Nanobody variants against a Microbacteriaceae SH3 domain-containing protein

The surface covered by this nanobody was made mostly of β-strands and adjoining loops, with aliphatic side chains lying among charged ones. It belonged to a histone acetyltransferase Rv0428c-like SH3 domain-containing protein from Microbacteriaceae, possibly represented here by one domain. All structures and binding effects below were computed, and none were measured.

Target sequence: MSSAAAAAARFVTEAAIGTRVVVRRTIEGGVTDAVGYLRACGPVDCVVETKRGLVTIVLAEIVAAKEVPPPPAPRAPRHPFAD

Starting nanobody: EVQLLESGGGEVQPGGSLRLSCAASGFTFSSYAMSWYRQAPGKQREWVSTIFRGGVTLYAESVKGRFTISRDNAKNTLYLQMSSLRAEDTAVYYCAKAKDKNYVDVGNLGSFYWGQGTLVTVKP

Predicted complex (target, then binder):
């Protein structure tokens, strides 16, 4: 495990429940991101609530992780109506 | 063939306790998250709790602090310890196994295999 991967796993285990995160982890054939809200963390894995549902992420497989802001609200139209 | 068989339901007084069990077979039990749902008469089936393969647990707000989900991987058995029972806990309780190994979509009832249920009745 690289020092960056160790720091990422530590971030996930130390983040407050409810923090919105992106967690990149190894999978067969590459890496994948889980984006969502951290809901629980145990000694060997954590649970993130994504749009696809709750996903378990093995801490040892994490390669990068960080807090992310909430999704942006839909923007107002760029062409405001003349009043 | 996935088989889930709930037991341990019964009649109990308010404030009482029950322990439900779910015997699982037909899949590698330890590799999957397992859930409890419940369905009161005339209502939609609602999520109660999930335990993940590493032992991490989540609960619906309505049961948090009163119910404890657990699993015994050696016995292929899921448990729900219910305490401080209330009339609104009266329901058929279902054991559920997510079809997807990686994602548990608690709002999508079609994404689970189900047991036949065990009835819990809370009466004075």
């Amino acid at each position: 495990m690289s020092s960056a991967a160790a720091a990422a796993a530590r971030f996930v285990t130390e983040a407050a429940i409810g923090t919105r995160v992106v967690v990149r982890r190894t999978i067969e054939g590459g890496v994948t991101d889980a984006v969502g809200y951290l809901r629980a963390c145990g000694p060997v894995d954590c649970v993130v609530e994504t749009k696809r549902g709750l996903v378990t992420i093995v801490l040892a497989e994490i390669v990068a992780a960080k807090e992310v802001p909430p999704p942006p609200a839909p923007r107002a139209p760029r062409h405001p109506f003349a009043d | 063939e996935v088989q889930l068989l709930e037991s341990g339901g019964g009649e109990v007084q308010p404030g009482g306790s029950l322990r439900l069990s779910c015997a699982a077979s037909g899949f590698t039990f330890s590799s999957y998250a397992m859930s409890w749902y419940r369905q009161a008469p005339g209502k939609q089936r609602e999520w109660v709790s999930t335990i993940f393969r590493g032992g991490v647990t989540l609960y619906a707000e309505s049961v948090k602090g009163r119910f404890t989900i657990s699993r015994d991987n050696a016995k292929n058995t899921l448990y729900l310890q219910m305490s401080s029972l209330r009339a609104e806990d009266t329901a058929v309780y279902y054991c559920a196994k997510a079809k997807d190994k990686n994602y548990v979509d608690v709002g999508n009832l079609g994404s689970f295999y189900w047991g036949q249920g065990t009835l819990v009745t809370v009466k004075p």

Numbering ran sequentially along each chain, without an antibody scheme. At the start, the binder's CDR2 lay against target R39, A40, D45, V47 and L54, while CDR3 met target R52, L54 and V55. Each step made one or more swaps in the incumbent, the best design so far.

1. In terms of predicted binding, D100E made the binder far inferior to the incumbent. Binder D100, in CDR3, had no lasting contact with the target, and the variant could not be placed reliably. Glutamate keeps the charge and adds a methylene, which may have disturbed the loop, but the contacts offered no explanation.

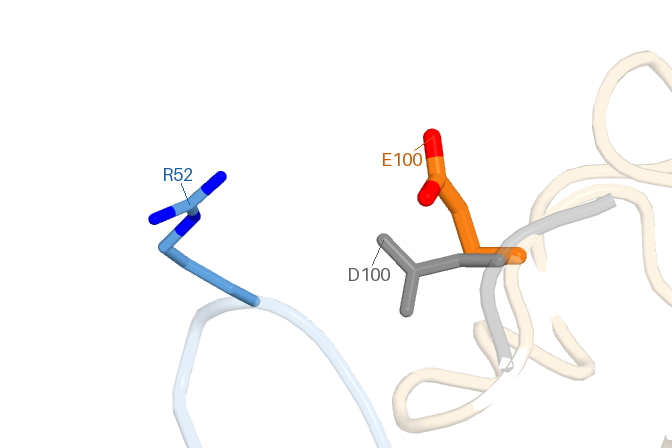
D100E near target R52, with the old side chain in gray, the new one in orange and the target residue in blue. The close-ups each come from a single predicted structure, whose polar contacts are dashed; the text follows the consensus of the predictions, so the two can differ.

2. With L58Y swapped in, the nanobody ended up a far weaker predicted binder. Its CDR2 leucine had rested against target R39 and L54, whereas tyrosine gave no dependable binding arrangement. A rigid ring with a polar tip perhaps fitted poorly beside the arginine stem and the target leucine.

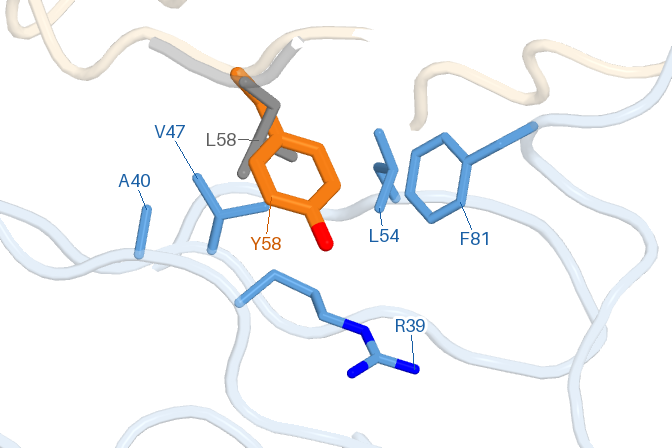
L58Y beside target R39, A40, V47, L54 and F81.

3. The G54Y variant was a stronger predicted binder than the incumbent and replaced it. The CDR2 glycine had made a backbone hydrogen bond to target D45. Tyrosine instead lay against target V44 and D45, plausibly covering surface that glycine could not reach. Binder W47 also gained contact with target P80 and F81, so the benefit may not have been wholly local.

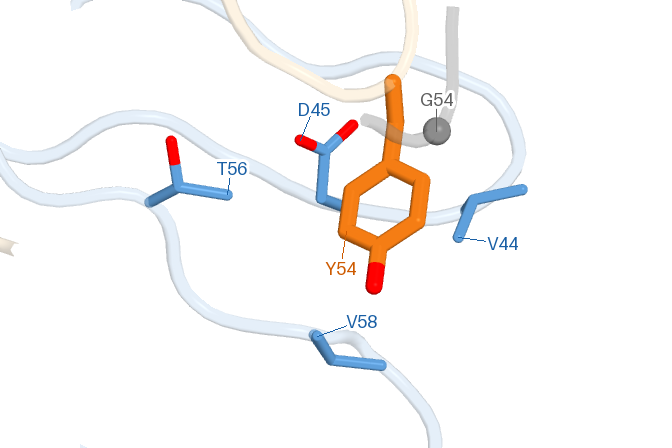
G54Y with target V44, D45, T56 and V58.

4. Set against the incumbent, F52Y was computed to be far worse. Binder F52, in CDR2, had sat on target V47 and L54, and no trustworthy complex emerged after the swap. Tyrosine adds only a hydroxyl, which may have lacked room or a polar partner on this hydrophobic patch.

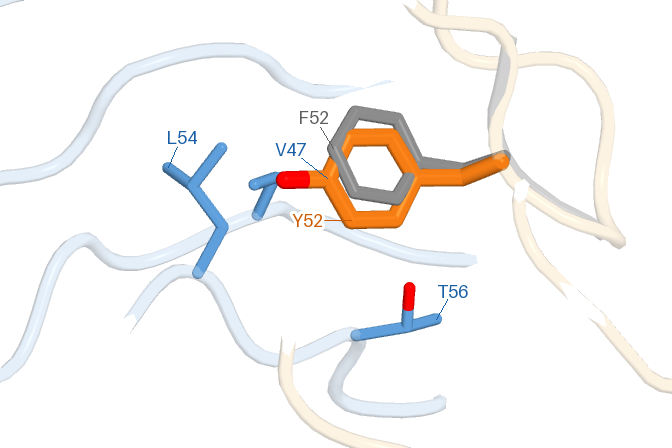
F52Y laid onto the earlier design's pose, with target V47, L54 and T56.

5. As far as predicted binding went, F52I was highly detrimental. The ring's contact with target V47 and L54 gave way to an uncertain placement. Isoleucine is also nonpolar but is shorter and β-branched, suggesting that hydrophobicity alone was not enough here.

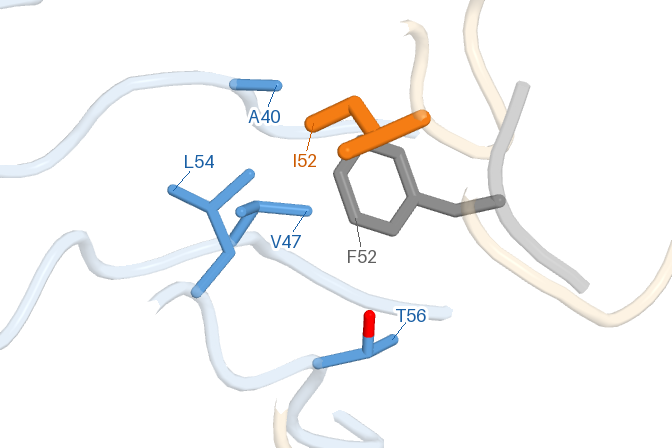
F52I among target A40, V47, L54 and T56.

6. With Y59E+Y103W introduced, the expected affinity fell sharply. Binder Y59 in CDR2 had only grazed target F81 and A82, while Y103 in CDR3 had lain against target R52, G53 and V55. The variant found no reliable fit, and either the new charge or the larger ring could have been responsible.

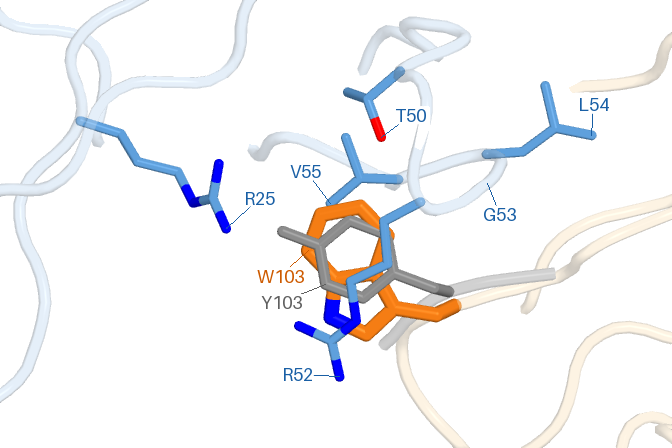
Y103W with target R25, R52, G53 and V55.

7. For modelled binding, V56L+Y103W left the binder far behind the incumbent. Binder V56 in CDR2 had touched target V47, and binder Y103 had covered target R52, G53 and V55. Enlarging both left the complex poorly defined. The bulky tryptophan was shared with step 6, making it a suspect, though neither pair isolated it.

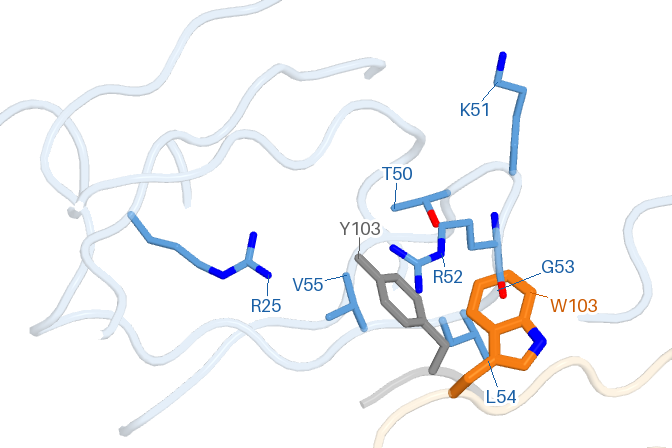
Y103W laid onto the earlier design's pose, near target K51, R52, G53 and V55.

8. Swapping in Y59M+V104W produced a far weaker predicted binder. Binder Y59 had been marginal to the interface, but V104 in CDR3 had shared a backbone-to-backbone hydrogen bond with target L54. No convincing arrangement remained. Tryptophan might have pushed the backbones apart, although losing the tyrosine could also have mattered.

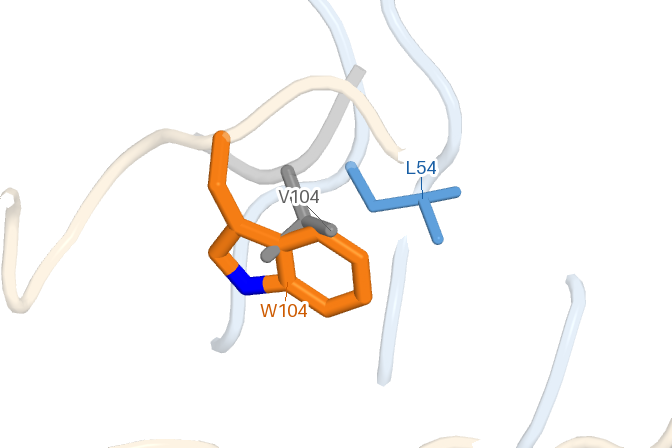
V104W beside target L54.

9. The Y54I+T57Y variant was predicted to bind far more weakly than the incumbent. Within CDR2, it removed the ring lying on target V44 and D45 and added one where threonine had just brushed target A40. Its placement was unresolved, and the effects of the two swaps could not be separated.

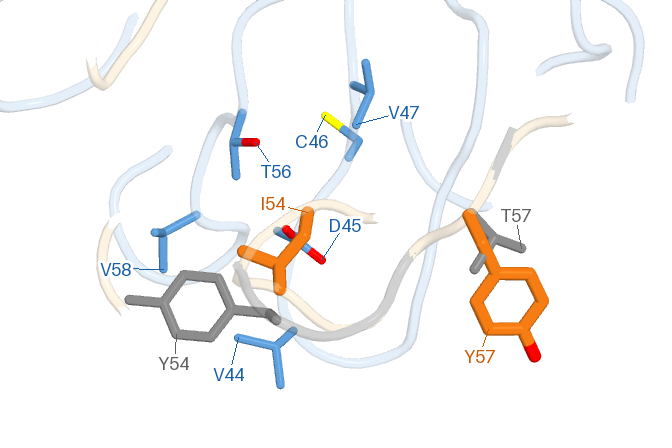
Y54I+T57Y laid onto the earlier design's pose, with target V44, D45, C46 and V47.

10. Compared with the incumbent, V104S+V106Y came out far worse in prediction. These CDR3 valines had supplied the backbone bond to target L54 and a contact with target F81, respectively, and the variant had no dependable fit. Serine may have loosened the backbone, or tyrosine may have crowded its neighbours.

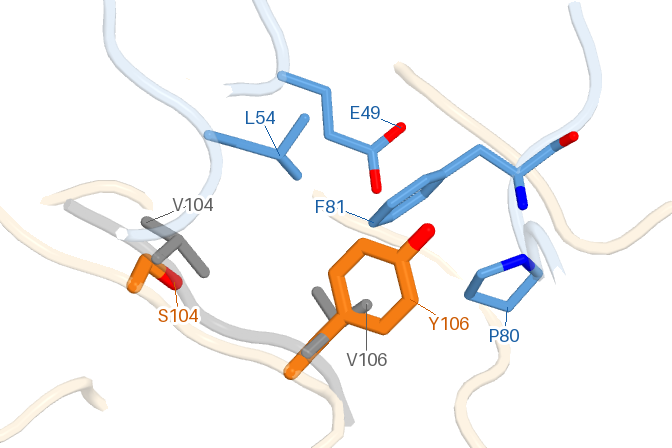
V104S+V106Y laid onto the earlier design's pose, with target E49, L54, P80 and F81.

11. For expected binding, V104H was very damaging. The complex became too uncertain to show whether the backbone bond to target L54 survived. Histidine has the same backbone groups, so the side chain evidently mattered. Compact, β-branched valine may have held the chain extended for pairing, a reading consistent with steps 8 and 10.

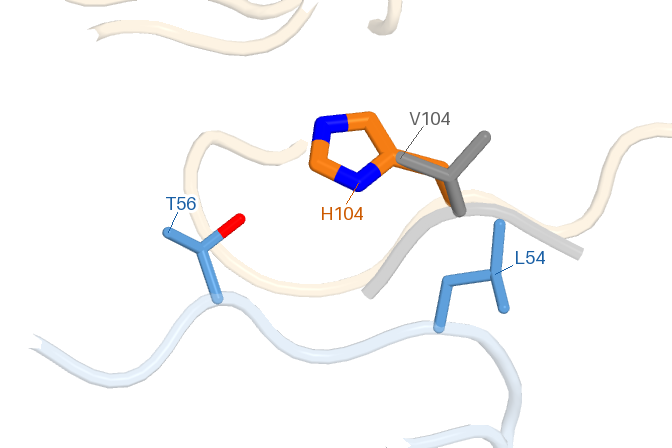
V104H near target L54 and T56.

12. With F52T introduced, the predicted affinity fell. Threonine gave up the ring's contacts with target V47 and L54, instead hydrogen-bonding to target D45 and touching T56. Binder V56 gained contact with target D45, and binder L58 with target A40 and V47. These gains apparently did not repay the lost aromatic packing, though they may explain why threonine cost less than tyrosine or isoleucine.

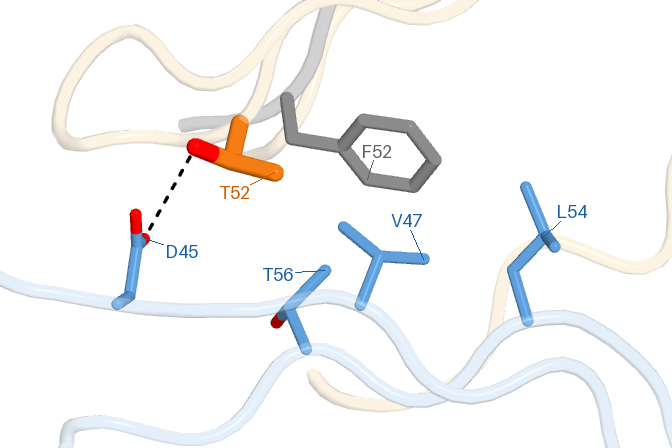
F52T with target D45, V47, L54 and T56.

13. In terms of computed binding, Y103H made the binder inferior to the incumbent. Histidine still lay against target R52 and added a hydrogen bond to its backbone, but no longer reached target G53 or V55. Binder N102 gained a backbone bond with target T56, while binder W47 lost target P80 and F81. The broader packing seen with tyrosine seemed worth more than the added hydrogen bonds.

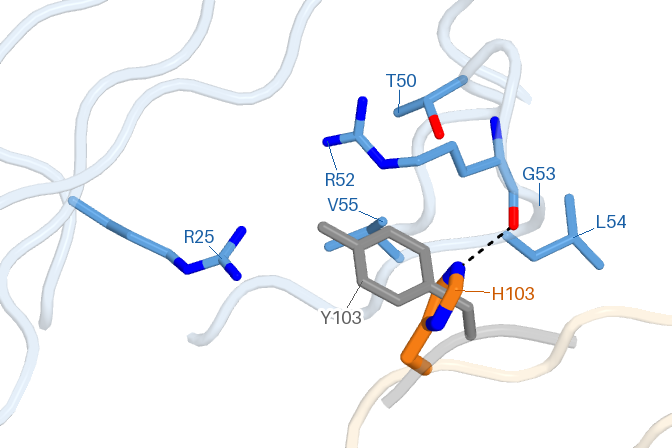
Y103H beside target R25, R52, G53 and V55.

14. With Y54S swapped in, the nanobody ended up far weaker in predicted binding. The ring against target V44 and D45 was gone, and no reliable complex formed in the model. Lost packing could explain only part of this, since the starting design had managed with glycine here.

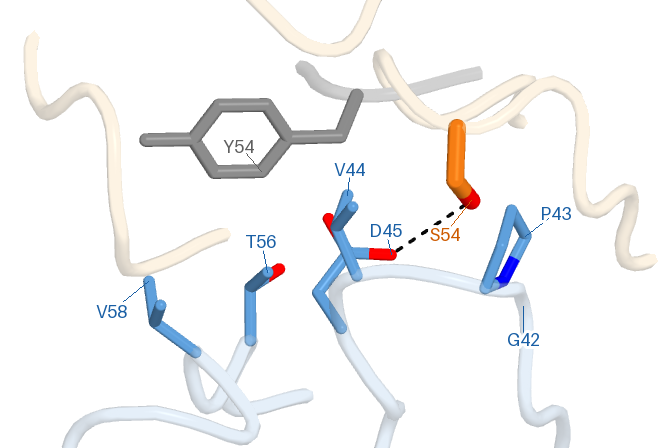
Y54S near target G42, P43, V44 and D45.

15. The V56L variant was a stronger predicted binder and became the incumbent, retaining G54Y. Valine had reached only target V47, whereas leucine spread across target A40, C41, D45, C46 and V47. The longer side chain probably filled this largely nonpolar patch better, even as binder W47 lost target P80. The result also pointed to Y103W as the liability in step 7.

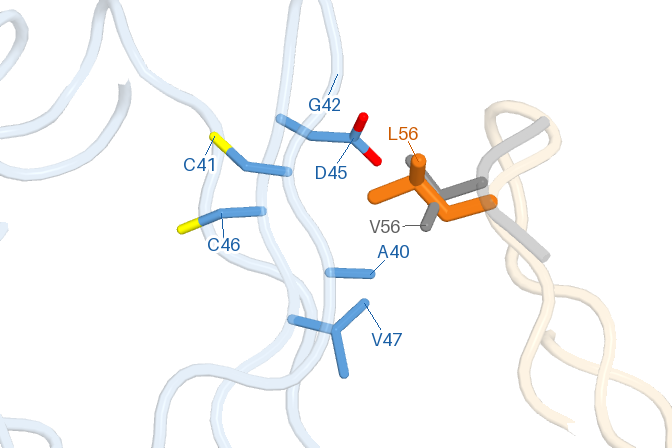
V56L against target A40, C41, G42, D45, C46 and V47.

16. Against the new incumbent, L56Y was computed to be far worse. Leucine's broad contact with the patch around target C41 and C46 gave way to an unsettled placement. A site that accepted valine and leucine was presumably too tight for a long, hydroxyl-tipped ring.

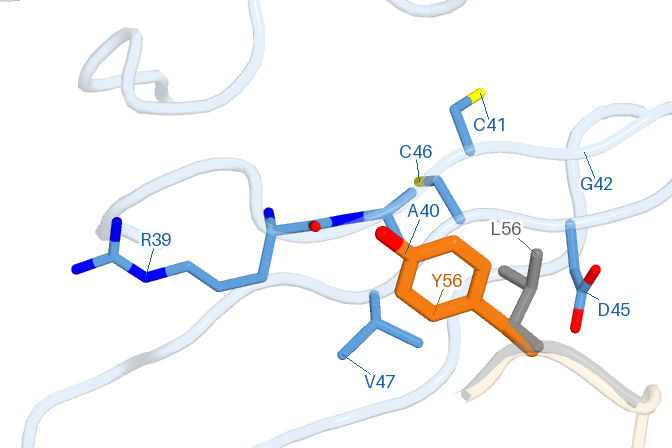
L56Y laid onto the earlier design's pose, with target A40, C41, D45, C46 and V47.

17. As far as predicted binding went, L56I+N102T was beneficial, and both swaps were kept. Isoleucine held leucine's contacts and added target G42. In CDR3, threonine grazed target L54 and V55 as asparagine had, and also brushed R25, while binder D105 gained contact with target R52. A closer aliphatic fit or a shift in CDR3 could have helped, but neither swap was tested alone.

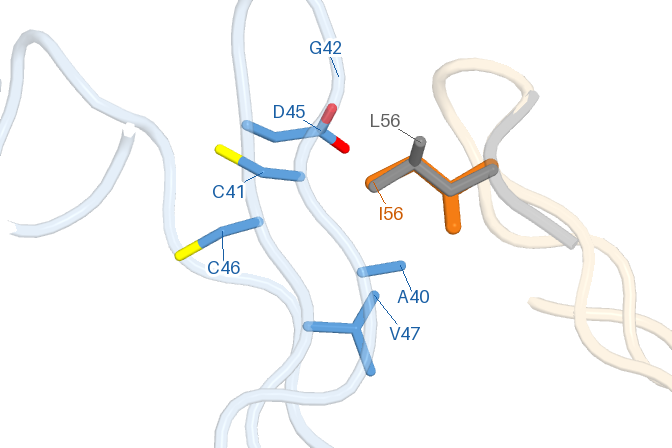
L56I against target A40, C41, G42, D45, C46 and V47.

The best design overall carried G54Y+V56I+N102T. It was predicted to bind far better than the start, with a confidently modelled interface.

Final nanobody: EVQLLESGGGEVQPGGSLRLSCAASGFTFSSYAMSWYRQAPGKQREWVSTIFRYGITLYAESVKGRFTISRDNAKNTLYLQMSSLRAEDTAVYYCAKAKDKTYVDVGNLGSFYWGQGTLVTVKP

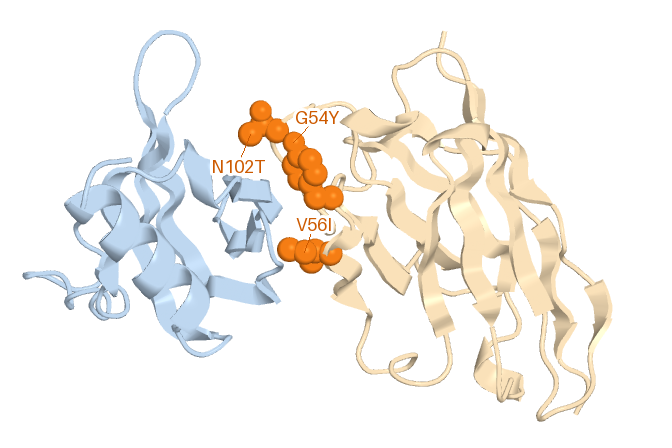
The whole final complex, with the target in pale blue, the binder in pale orange and side chains that differ from the start as orange spheres.

The predictions favored a CDR2 closely fitted to the target's nonpolar surface. That meant phenylalanine at binder position 52 over target V47 and L54, tyrosine at 54 against target V44 and D45, and leucine at 58 against target R39 and L54. Binder position 56 did best with leucine or isoleucine, reaching across target A40, C41 and D45 through V47.

In CDR3, they favored tyrosine at 103 against target R52 and V55, and valine at 104 pairing its backbone with target L54. Binder D105 also met target R52, while the separate value of binder T102 stayed unknown. The binder swaps to avoid were tyrosine, isoleucine or threonine at 52, serine at 54, tyrosine at 56 or 58, histidine at 103 or 104, and probably tryptophan at 103. New hydrogen bonds did not appear to compensate for lost ring packing, and even the conservative D100E, at a position without stable target contact, carried a large predicted cost.